User: The target is a bacterial tetratricopeptide repeat protein: MEMNEQLHQKIVKLCEEGDQFAELQQMSEAIAFYQRALELVPEPKEKWSAATWIYGTLGDTYFLIKNYEDAIRSLEYALKCPDGNENPFLLLRLGESFYELGEFEKAKAYLYKAYQIEDYKIFFQEDDKYFKLIIELI

The starting design is a 90-residue minibinder: MSDELLTVEEAVDLLEEYAGEDDDEDLEELVEYFSELAEEDPDEEVEITEEEFEELFASRQYRRKARVFVRRFGPIYGLKMFADFAREVR

This is the structural model for those sequences.
Amino acid sequence: MEMNEQLHQKIVKLCEEGDQFAELQQMSEAIAFYQRALELVPEPKEKWSAATWIYGTLGDTYFLIKNYEDAIRSLEYALKCPDGNENPFLLLRLGESFYELGEFEKAKAYLYKAYQIEDYKIFFQEDDKYFKLIIELI
Amino acid sequence: MSDELLTVEEAVDLLEEYAGEDDDEDLEELVEYFSELAEEDPDEEVEITEEEFEELFASRQYRRKARVFVRRFGPIYGLKMFADFAREVR
């Protein structure tokens, strides 16, 4: 599946601008640029790898500012996009977001899926509480 | 037919060559990520060919984008996601 080169470059540029703001800890601006990039992705959006990246990045950014509800919404869309449902980093962030909302059975399911793909190493940079939730399943 | 996929060690060699020529901080950071992986498994395949690597990393914009993908999603999955994102032009 291919998109027009000029459209693709515009999407890439908007994502790059969002990344620059995120590096400056200006997360509201970053989110706005990612959302603008997502608007340019052709319908149906879930057929494009660009959507996997943009929804995943939005979910990660929402998680970092502790907006776990929007993180879940974005990450669930990313899982429907190309290769999204097998991406352990998306599964990790989704599980962590459910954990933070007290949805522990859902958190356990997604965190365990991430563990099954990447082992405990994916938890290295994460709060210990997330791995501790699934340790009984190992 | 496509060229063979790069190994992690081959990716490090290419990244070091490009980083040295251009004094590029994004590429230097990528070298660090892939070198750590190469210490454990230098023969592991990354999900791009040498031809794709050269095409993608010729662009400063794409070098920066690749660094963001790798930093966020790790060297193997991050690079795969970056390449898939870039391939949608083709």
């Amino acid at each position: 599946m291919e998109m027009n080169e000029q459209l693709h470059q515009k999407i890439v540029k908007l994502c790059e601008e969002g990344d620059q703001f995120a590096e400056l800890q200006q997360m509201s601006e970053a989110i706005a640029f990612y959302q603008r990039a997502l608007e340019l992705v052709p319908e149906p959006k879930e057929k494009w790898s660009a959507a996997t990246w943009i929804y995943g990045t939005l979910g990660d950014t929402y998680f970092l500012i502790k907006n776990y509800e929007d993180a879940i919404r974005s990450l669930e869309y990313a899982l429907k996009c190309p290769d999204g449902n097998e991406n352990p980093f998306l599964l990790l962030r989704l599980g962590e977001s459910f954990y933070e909302l007290g949805e522990f059975e859902k958190a356990k399911a997604y965190l365990y899926k991430a563990y099954q793909i990447e082992d405990y190493k994916i938890f290295f940079q994460e709060d210990d509480k997330y791995f501790k939730l699934i340790i009984e399943l190992i | 037919m496509s060229d063979e996929l790069l190994t992690v060690e081959e990716a490090v060699d290419l990244l070091e060559e490009y980083a040295g020529e251009d004094d590029d901080e994004d590429l230097e950071e990528l070298v660090e990520y892939f070198s750590e992986l190469a210490e454990e498994d230098p023969d592991e395949e990354v999900e791009i060919t040498e031809e794709e690597f050269e095409e993608l990393f010729a662009s400063r914009q794409y070098r920066r984008k690749a660094r963001v993908f790798v930093r966020r999603f790790g060297p193997i999955y991050g690079l795969k996601m970056f390449a898939d994102f870039a391939r949608e032009v083709r």

Where do they meet?

Model: Binder helices 4 and 5 lie across a mostly helical site. The target offers hydrophobic side chains, including V12, W53 and L90, bordered by the acidic D19, E23, D60 and D83. All structures and binding outcomes here come from computation, not measurement.

User: What happens in the first trial, with F69Y/K80G in the binder?

Model: The pair is predicted to be harmful. F69 packs against target W53 and K80 forms a salt bridge with target D83, but the variant cannot be placed reliably. Either the added hydroxyl or the lost charge could be responsible. The starting design stays.

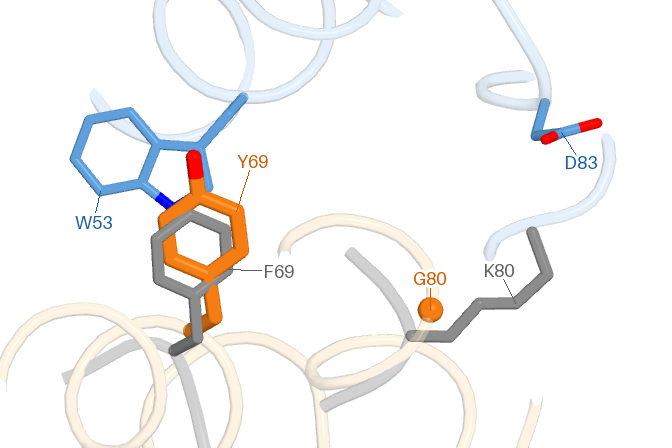
F69Y/K80G near target W53 and D83, with old side chains in gray, new ones in orange and target residues in blue. Only one of the repeated predictions is pictured each time, with dashes for its possible hydrogen bonds; the text goes by what most predictions agree on, which may be fewer bonds.

User: And F69M alone?

Model: This swap is predicted to be helpful. Methionine keeps the contact with target W53, and binder R72 gains a hydrogen bond to target T61. A flexible side chain may fit the tryptophan better than a rigid ring does. This becomes the best design so far.

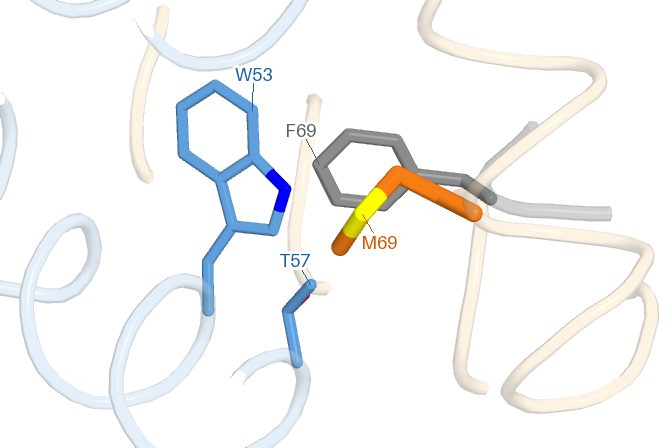
F69M beside target W53 and T57.

User: What about M81N/E88L?

Model: Together they are predicted to be very harmful, leaving no dependable binding mode. M81 rests on target T52 and W53. E88 packs against target W48 and S49 and hydrogen-bonds to the backbone of target M3 and S49. Losing either hydrophobic packing or a polar side chain could explain it, and both swaps are dropped.

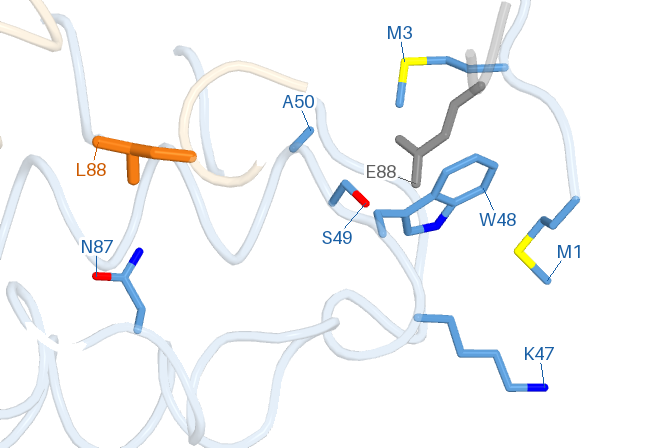
E88L, overlaid on the earlier design's pose, near target M3, W48, S49 and A50.

User: Does L37Q/E40R on helix 2 matter?

Model: It is predicted to be harmless, with no real gain, so it is not kept. Both positions only graze target K121, before and after. Binder E44 also comes near the like-charged target E118, at no evident cost.

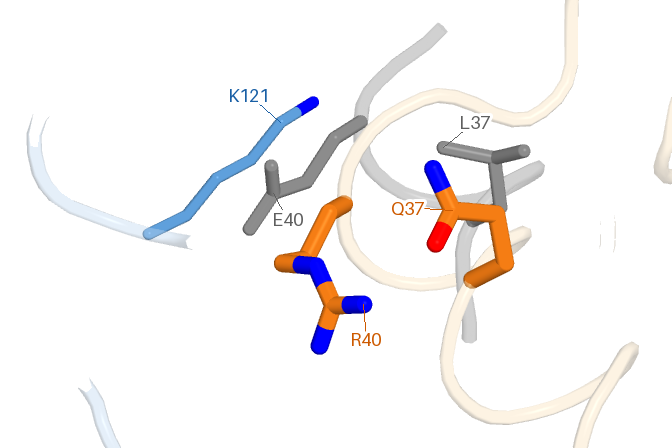
L37Q/E40R near target K121.

User: How does R64F/F82L fare?

Model: These swaps are predicted to be harmless but no improvement, and are left out. R64 only brushes target E16 and Q20, whereas phenylalanine lies against target D19, Q20 and E23. Position 82 has no lasting contact either way, and binder R90 gains a salt bridge with target E2. Extra contacts need not improve a design.

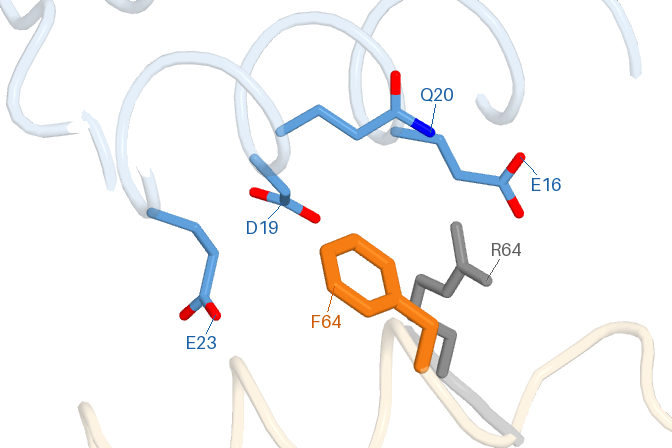
R64F among target E16, D19, Q20 and E23.

User: What does F73V/F85V do?

Model: It is predicted to be severely harmful, and the complex becomes uncertain. F73 covers target G56 and L90, while F85 nestles among target H8, I11, V12, A50 and W53. Valines probably cannot fill these spaces, though the trial does not separate the swaps. Both rings stay.

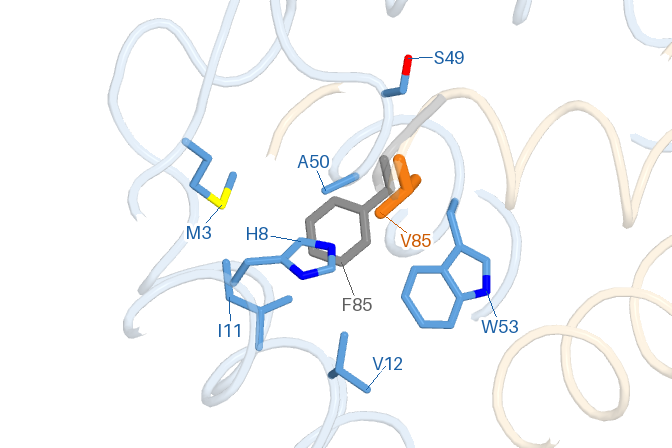
F85V near target H8, I11, V12, A50 and W53.

User: And D84Y?

Model: Tyrosine here is predicted to be harmful, so it is discarded. D84 sits uncomfortably near target D83, another negative charge. Tyrosine packs against that residue instead, but the salt bridge from binder K80 to it disappears, which may outweigh the relief.

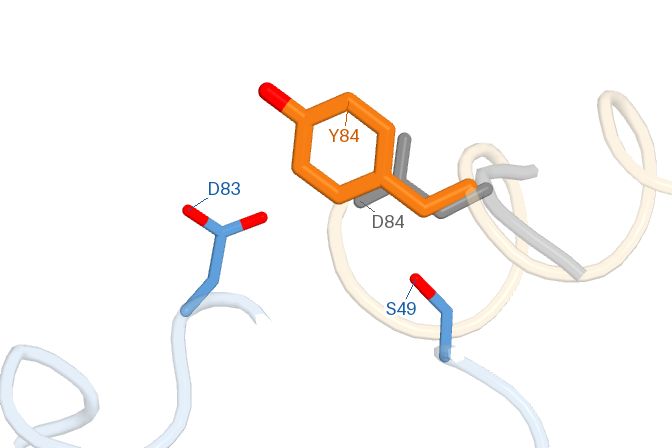
D84Y beside target S49 and D83.

User: What about R60P, on helix 4?

Model: The proline is predicted to be harmless, leaving the design about level. Neither residue makes lasting contact with the target, which may explain the tolerance. R60 is retained.

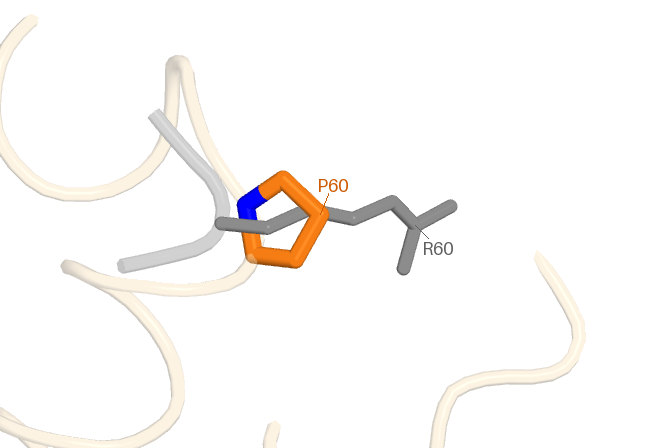
R60P, with no target residue close enough to show.

User: And its neighbor, Q61W?

Model: That swap is predicted to be highly harmful. Q61 packs against target V12 and hydrogen-bonds to target E16, while the tryptophan variant finds no convincing placement. The ring is probably too bulky here, so glutamine stays.

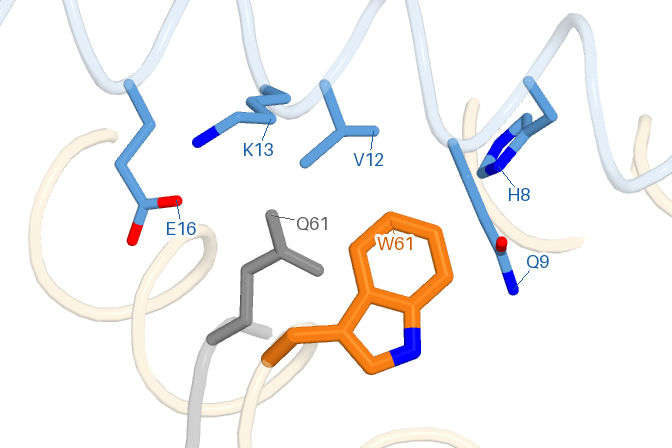
Q61W near target Q9, V12, K13 and E16.

User: How about F73L?

Model: Although conservative, it is predicted to be very harmful and is rejected. F73 lies on target G56 and L90, and with leucine the binding arrangement is no longer clear. Hydrophobicity alone seems insufficient: a flat ring may suit the space over the glycine.

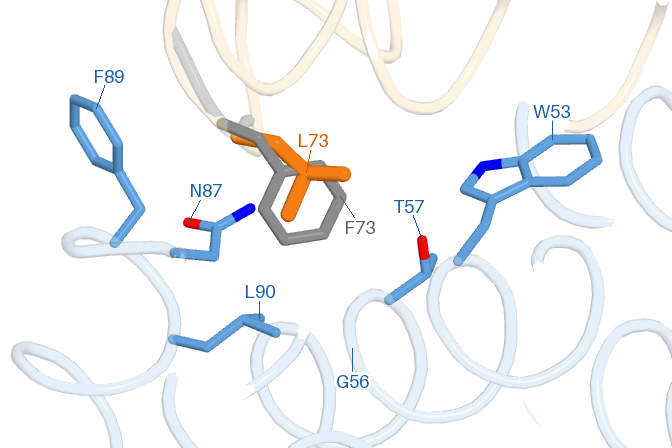
F73L near target W53, G56, F89 and L90.

User: What comes of G74M/E88M?

Model: The combination is predicted to be strongly harmful, with no trustworthy pose, and is set aside. G74, in a binder loop, just skims target F89, and a side chain might crowd it. Methionine at 88 also lacks glutamate's carboxylate for bonding near target S49. Either could matter.

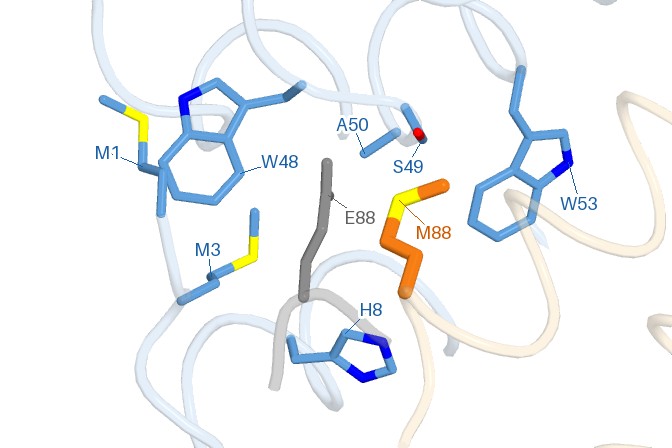
E88M, overlaid on the earlier design's pose, near target M3, W48, S49 and A50.

User: And V68I/F82W?

Model: This pair is predicted to be harmless, without advancing the design. Isoleucine packs against target D19 as valine does. W82 reaches target V12, where F82 has no stable contact, but binder R72 loses its hydrogen bond to target T61. Neither swap is carried forward.

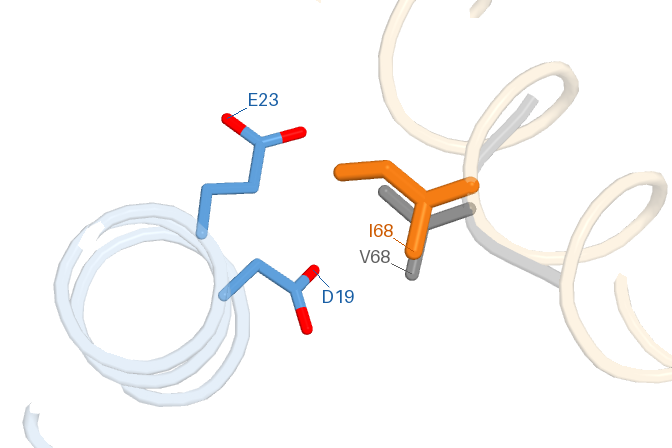
V68I beside target D19 and E23.

User: What does D84E/E88N give?

Model: These are predicted to be harmful, and are not adopted. E84 adds a hydrogen bond to target S49 but still faces the like charge of target D83. N88 touches target H8, giving up the contacts E88 makes with target M3, W48 and S49. That loss is a plausible cause, though no trial changes E88 alone.

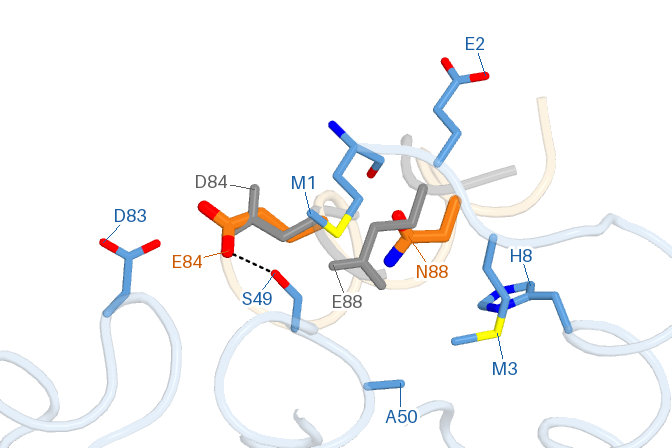
D84E/E88N near target M3, H8, S49 and D83.

User: How does A11V/V89G turn out?

Model: It is predicted to be very helpful, and becomes the best design so far. Binder position 11, in helix 1, has no persistent target contact with either residue. V89 packs against target E5 and H8, which glycine hardly reaches, and binder F85 loses its packing on target W53. The contacts do not explain the gain, and neither swap can be credited alone.

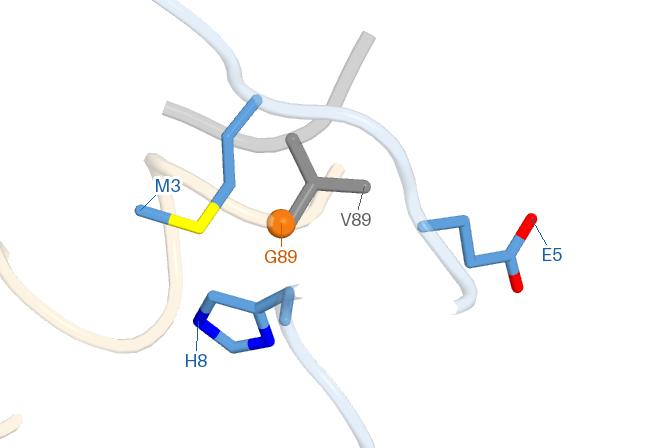
V89G near target M3, E5 and H8.

User: What about L56F/D84N?

Model: Both are kept, as the pair is predicted to be helpful. Position 56 stays out of regular contact with the target. N84 replaces the repulsion from target D83 with a hydrogen bond, plausibly because it is neutral yet small enough to spare binder K80's salt bridge. Binder Y62 and F73 gain packing on target H8 and W53, respectively, while binder R72 loses a hydrogen bond to target Y34 and binder Y77 leaves target F89. Each swap's share is unknown.

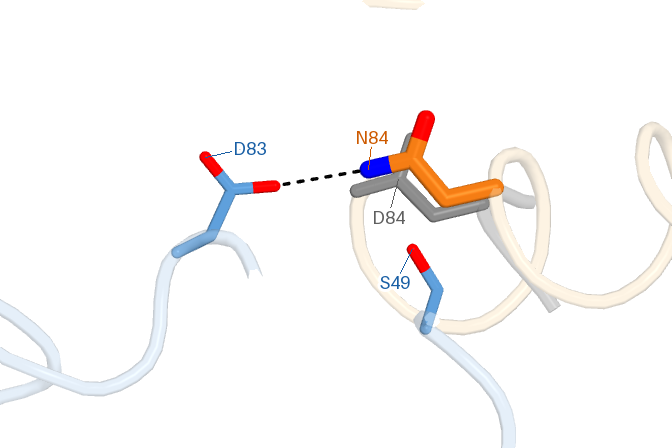
D84N beside target S49 and D83.

User: And Q61E?

Model: Glutamate is predicted to be harmless here, but no better, so Q61 remains. Packing on target V12 persists, the hydrogen bond to target E16 gives way to a like-charge encounter, and binder Y77 gains contact with target N87. Given Q61W, size may matter more than charge at this position.

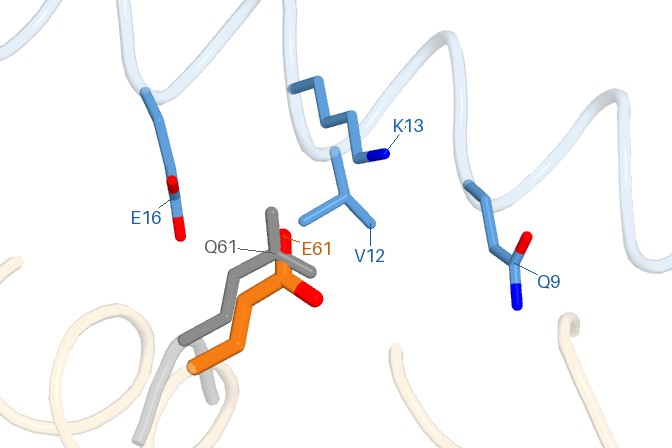
Q61E near target Q9, V12, K13 and E16.

User: Which design is best overall?

Model: The one carrying A11V/L56F/F69M/D84N/V89G, which is predicted to be far better than the start and has a confidently modelled interface: MSDELLTVEEVVDLLEEYAGEDDDEDLEELVEYFSELAEEDPDEEVEITEEEFEEFFASRQYRRKARVMVRRFGPIYGLKMFANFAREGR

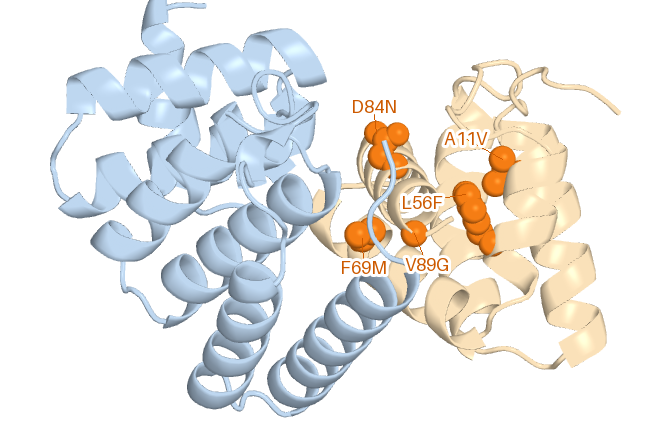
The whole final complex, with the target in pale blue, the binder in pale orange and side chains that differ from the start as orange spheres.

User: So what does this target want from a binder?

Model: The predictions favor a hydrophobic center around target W53, with methionine at binder 69 and phenylalanine at 73, each supported by a single swap. Binder F85 against target H8, I11, V12 and A50, M81 on target T52 and W53, and E88 by target S49 also look worth keeping, though they are only changed in pairs.

Around that center, the modelled binder meets acids with bases: its R64 pairs with target E16, K65 with D19, R67 and R71 with E23, R72 with D60, and K80 with D83. Most of these go untested, and R64 appears replaceable. Binder 61 suits glutamine or glutamate, and 84 appears to suit a small, neutral, polar residue. V11, F56 and G89 come from favorable pairs, with their individual roles unresolved.

The predictions argue against bulky rings at binder 61 and 84, smaller aliphatic residues at 73 and, more tentatively, replacing E88.